Client: My target is pyrroloquinoline quinone biosynthesis protein D from Hyphomicrobiales: METSAKPRLPRGVKLRHDDVRQRWTLLAPERIFEVDGTAAAVLQLCDGERDLGRIVAELAARYNAPPAMIEKDVVAMLGDLEAKRVLDL

My starting binder is a nanobody, numbered sequentially rather than by an antibody scheme: EVQLVESGGGVVQPGGSLRLSCVASRIDISRLTMAWYRQTPGNQRDWLATISRGGSPEYADSVKGRFTVSRDNAKNTVYLQMNSLRPEDTALYYCRDLLGAYWGQGTLVTVSS

How does it sit?

Consultant: All structures and outcomes here are model predictions, and experiments might disagree. In CDR3, L98 lies against the target's helical M69 and I70, while L99 reaches T38, I70, D73 and V74. Binder D97 hydrogen-bonds to T38, and T33 to D73. The framework meets target Y63, N64 and P66.

Client: Tell me what A101L in CDR3 does to affinity.

Consultant: It lowers predicted affinity. Alanine only grazes target Y63, and with leucine the binder has no reliable placement. The larger side chain may be hard to accommodate.

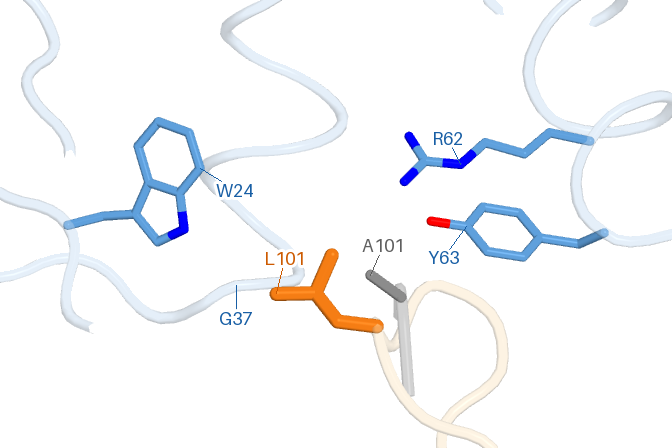
A101L near target R62 and Y63, with the old side chain gray, the new one orange and target residues blue. In every panel, a dashed line is a polar contact in that particular model; the description keeps to bonds found in a majority of the models.

Client: Does D97E in CDR3 raise, lower or preserve binding?

Consultant: It should preserve it, so D97 stays. Either acid hydrogen-bonds to target T38. Binder E58 gains a salt bridge to target K72, perhaps offset by lost packing against target M69 and V74.

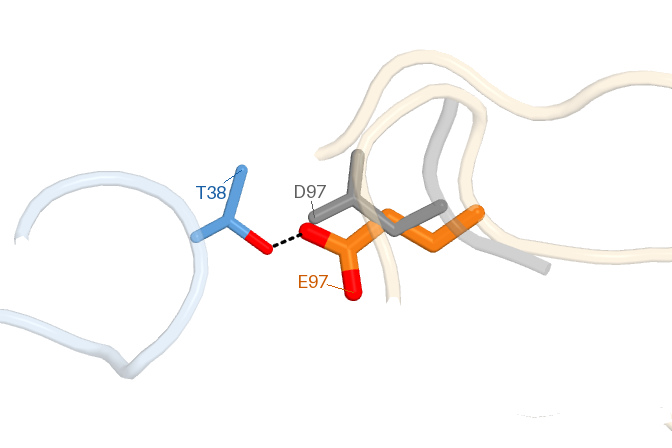
D97E beside target T38.

Client: I only have budget for variants that improve binding. Does T50M qualify?

Consultant: It doesn't; predicted binding goes down. This CDR2 threonine rests against target M69, and methionine yields no convincing complex, possibly because it is too long.

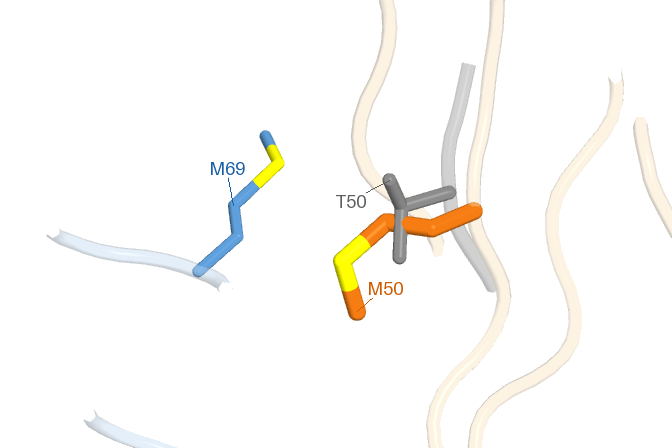
T50M beside target M69.

Client: Is L99M likely to make the binder stickier?

Consultant: Yes, it is predicted to be stickier, and becomes the best design so far. Methionine keeps leucine's target partners and adds V42 and Y63, with a backbone hydrogen bond to Y63. Its flexible, unbranched chain may reach further between the helices. Binder R96 also gains a hydrogen bond to Y63's backbone.

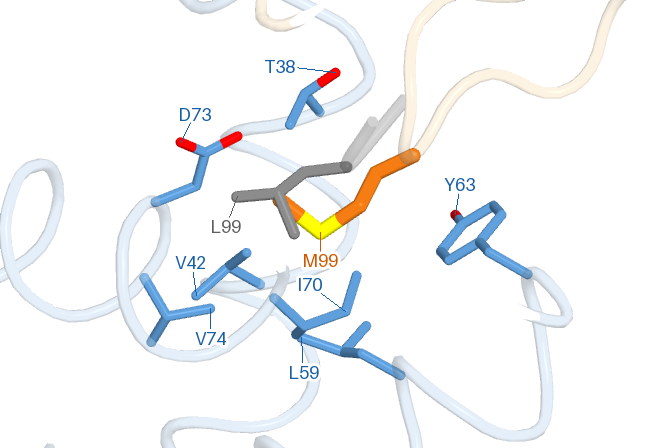
L99M among target T38, V42, Y63, I70, D73 and V74.

Client: Would S56T, R96N and L98R together tighten or loosen the grip?

Consultant: Loosen it greatly, in the model, with no credible bound arrangement. S56 in CDR2 has no steady contact to lose, but R96 holds target Y63, and L98 covers A65, M69 and I70. A charge on that nonpolar patch could be costly, though the mutations can't be judged separately.

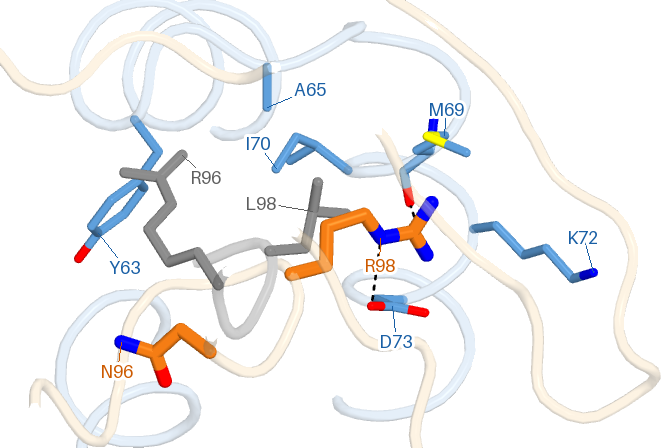
L98R and R96N near target Y63, A65, M69 and I70.

Client: What does G100S in CDR3 do to affinity?

Consultant: It leaves computed affinity about unchanged, so glycine stays. Both residues only brush target Y63. Binder R96 loses its packing there and M99 its backbone hydrogen bond, at no evident cost.

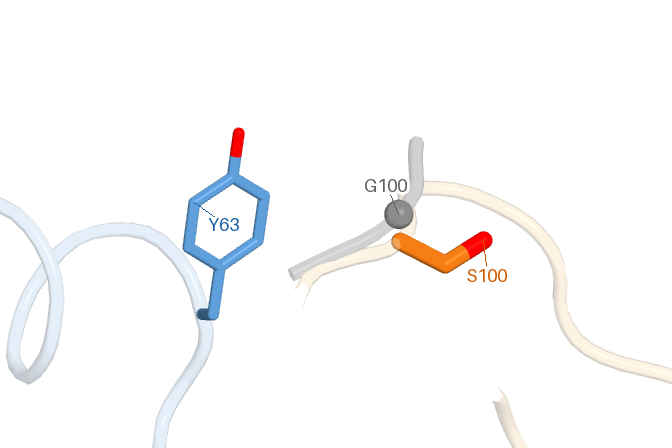
G100S beside target Y63.

Client: Indicate whether G100V raises, lowers or preserves binding.

Consultant: It lowers predicted binding sharply, and no dependable complex emerges. Glycine hardly engages target Y63, and serine is tolerated, so valine's branched bulk may crowd or distort the loop.

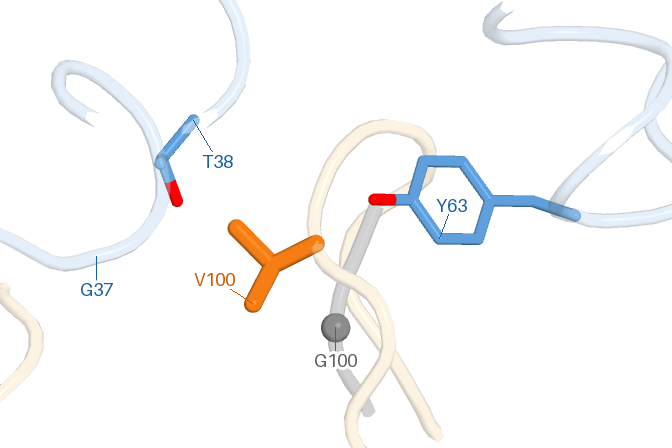
G100V near target G37, T38 and Y63.

Client: Does L98S earn a place in my budget?

Consultant: It doesn't; expected binding falls steeply, with no trustworthy placement. Small, polar serine probably cannot replace leucine's hydrophobic cover over target A65, M69 and I70.

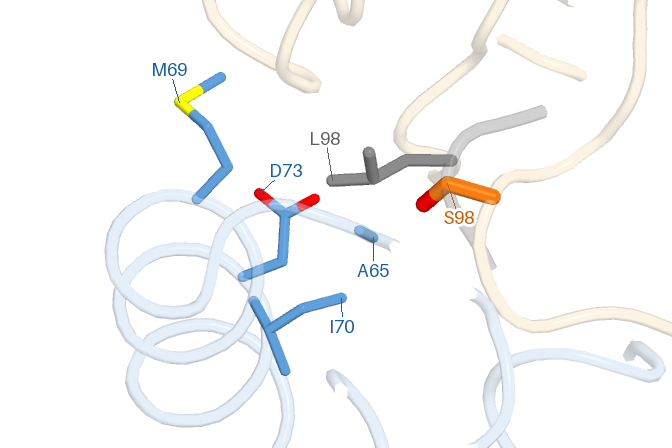
L98S near target A65, M69 and I70.

Client: Are L32K, G100S and A101T together likely to make it stickier?

Consultant: Yes, stickier by prediction, and all three join M99 in the best design so far. In CDR1, L32 only skims target D36, whereas lysine forms a salt bridge with that loop acid and hydrogen-bonds to T38. S100 remains marginal, while T101 leans on target Y63 where alanine has no steady contact. The gain comes despite lost framework hydrogen bonds to target Y63 and N64, and this variant alone can't apportion credit.

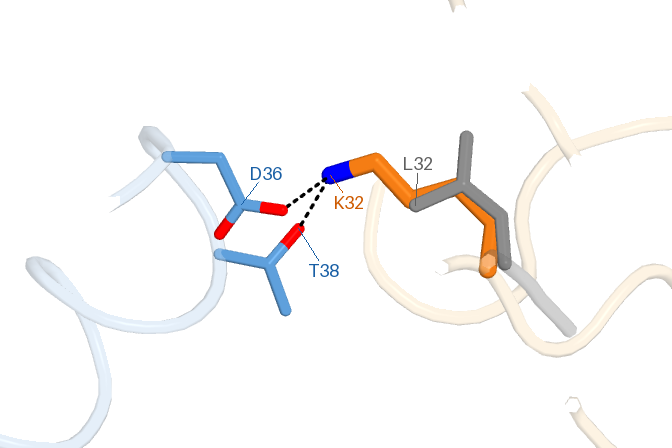
L32K beside target D36 and T38.

Client: Would reverting with K32L, M99L and S100G tighten or loosen the grip?

Consultant: Loosen the modelled grip considerably. Lysine's bonds to target D36 and T38 vanish, position 99 trades target Y63 for V74, and binder E58 loses its bridge to K72. G100's backbone bond to Y63 and the original framework bonds to Y63 and N64 return, but apparently can't compensate.

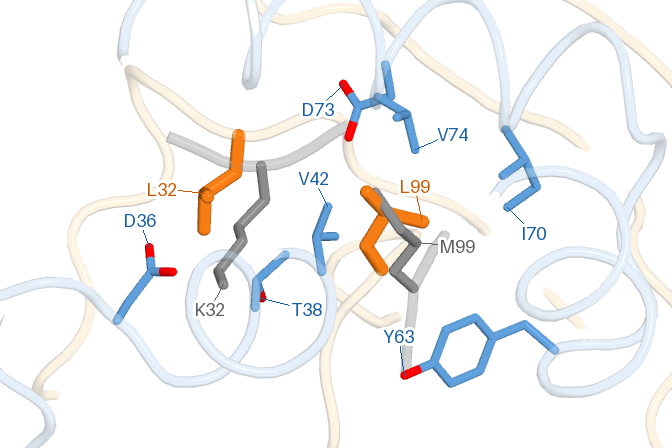
M99L and K32L near target D36, T38, Y63 and V74.

Client: Tell me what E58Q in CDR2 does to affinity.

Consultant: Predicted affinity is about unchanged, so E58 stays. Glutamine keeps the packing against target M69 but loses the salt bridge to K72, suggesting that bridge contributes little here.

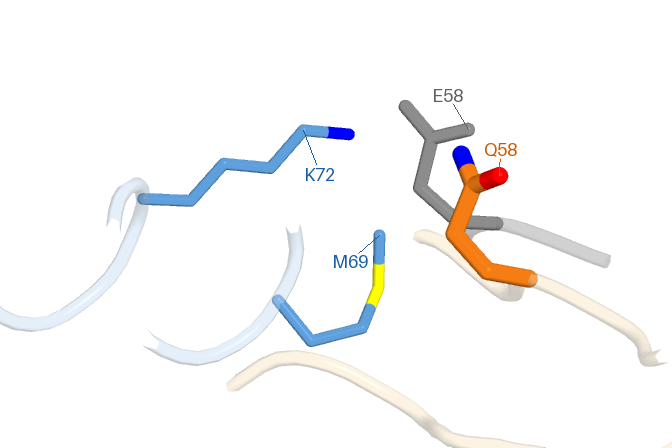
E58Q beside target M69 and K72.

Client: Do E58Y, M99H and S100A together raise, lower or preserve binding?

Consultant: They lower it, as modelled. Tyrosine lies against target M69 and K72 without the salt bridge, and A100 scarcely meets Y63. Histidine hydrogen-bonds to target Y63 and D73 and reaches M77, but gives up I70. Polar bonds may be a poor trade for methionine's fit, though no mutation is isolated.

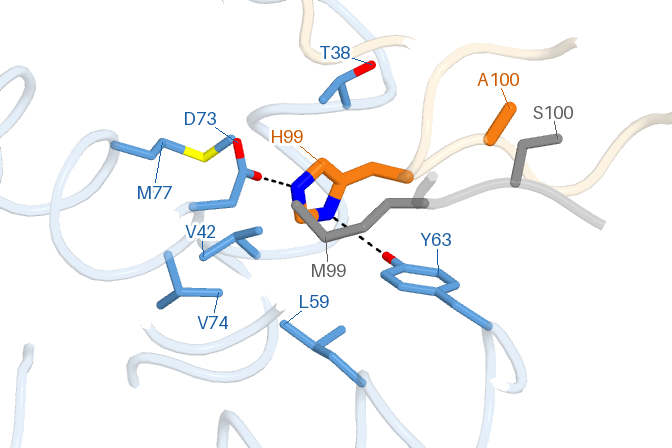
M99H and S100A near target T38, Y63, D73 and M77.

Client: Does R96Y in CDR3 qualify for my budget?

Consultant: It doesn't; computed binding drops heavily, and the binder finds no reliable position. Arginine hydrogen-bonds to the backbone of target Y63, and a rigid ring probably can't reproduce its reach and geometry.

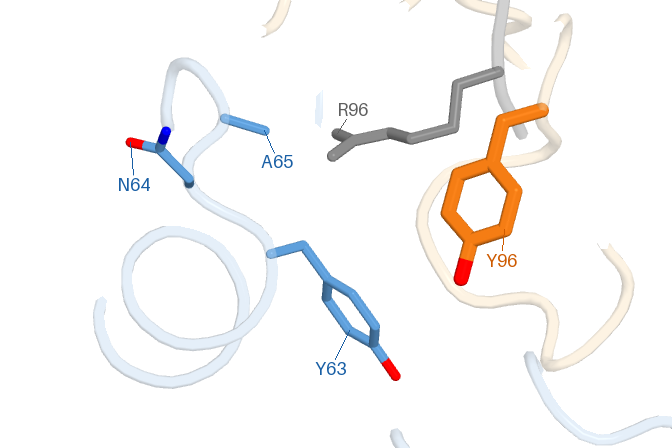
R96Y near target Y63, N64 and A65.

Client: Is E58D likely to make the binder stickier?

Consultant: Yes, it is expected to be stickier, and D58 enters the best design so far. Aspartate keeps both the packing against target M69 and the bridge to K72, so its own contacts don't explain the gain. Binder R53 gains a salt bridge to target D73, perhaps because the shorter acid lets CDR2 settle differently.

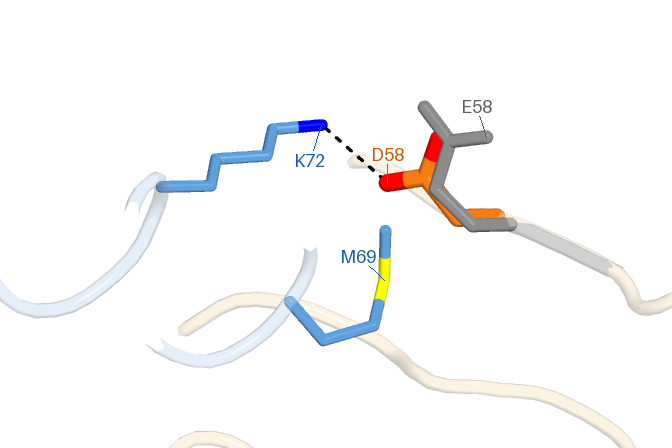
E58D beside target M69 and K72.

Client: Would L98I tighten or loosen the grip?

Consultant: Loosen it severely, the prediction says, leaving no convincing complex. Isoleucine is similarly hydrophobic but branches nearer the backbone, so the fit against target A65, M69 and I70 seems to depend on shape too.

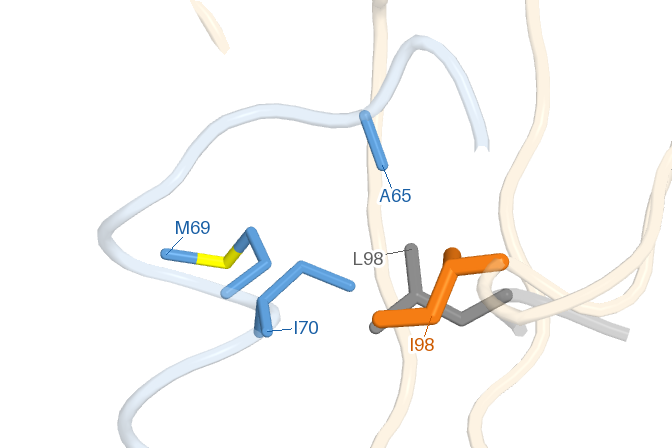
L98I near target A65, M69 and I70.

Client: What do R96D, L98W and M99V together do to affinity?

Consultant: They lower predicted affinity drastically, with no dependable placement. Aspartate reverses the charge facing target Y63's backbone, tryptophan adds bulk by M69 and I70, and valine shortens the reach between the helices. Any of these could contribute.

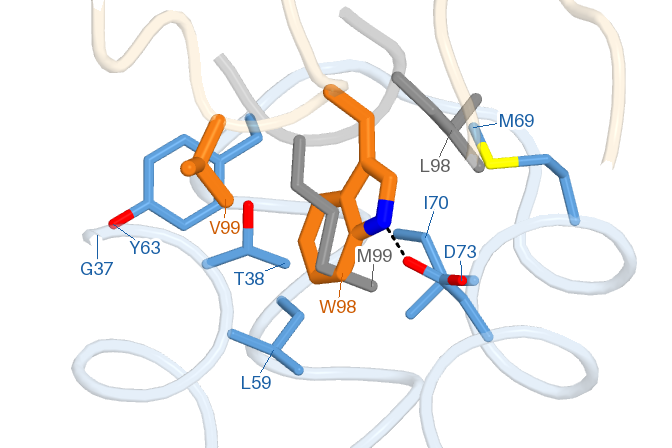
L98W and M99V near target T38, Y63, M69 and I70.

Client: Does K32L alone raise, lower or preserve binding?

Consultant: It lowers modelled binding, so K32 stays. Leucine loses the salt bridge to target D36 and the hydrogen bond to T38, which it merely grazes. This isolates a contribution from lysine.

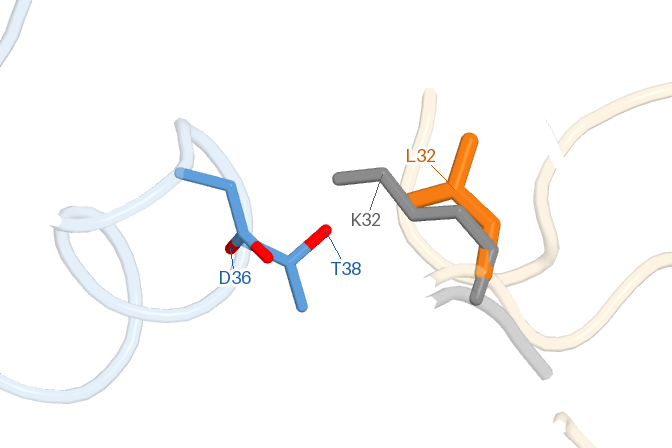
K32L beside target D36 and T38.

Client: Which design is best overall?

Consultant: The one carrying L32K, E58D, L99M, G100S and A101T: EVQLVESGGGVVQPGGSLRLSCVASRIDISRKTMAWYRQTPGNQRDWLATISRGGSPDYADSVKGRFTVSRDNAKNTVYLQMNSLRPEDTALYYCRDLMSTYWGQGTLVTVSS

It is predicted to bind far better than the start, with moderate confidence in its interface.

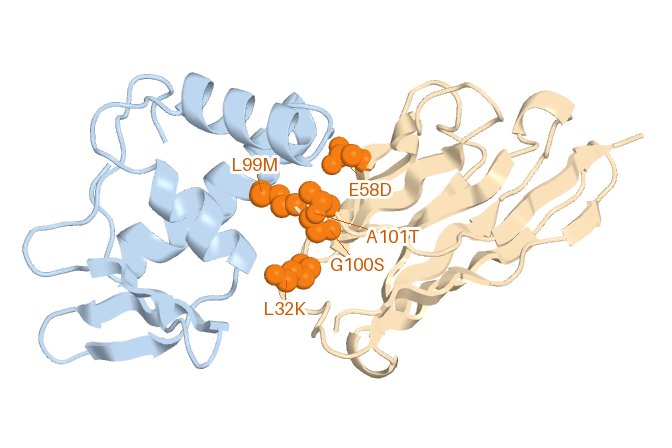
The final complex, with the target pale blue, the binder pale orange and the mutated side chains as orange spheres.

Client: What does this target want from a binder?

Consultant: The predictions favor a closely fitted hydrophobic center in CDR3: leucine at 98 against target A65, M69 and I70, and flexible methionine at 99 among T38, Y63, I70 and D73. Around it, they favor arginine at 96 for target Y63's backbone, lysine at 32 for D36 and T38, and a short acid at 58 by M69 and K72. Binder T33 and R53 engage target D73, though neither is varied.

They favor keeping positions 50, 100 and 101 small, with threonine at 50, glycine or serine at 100, and alanine or threonine at 101. They argue against methionine at 50, valine at 100, leucine at 101, tyrosine at 96, and replacing L98, even with isoleucine.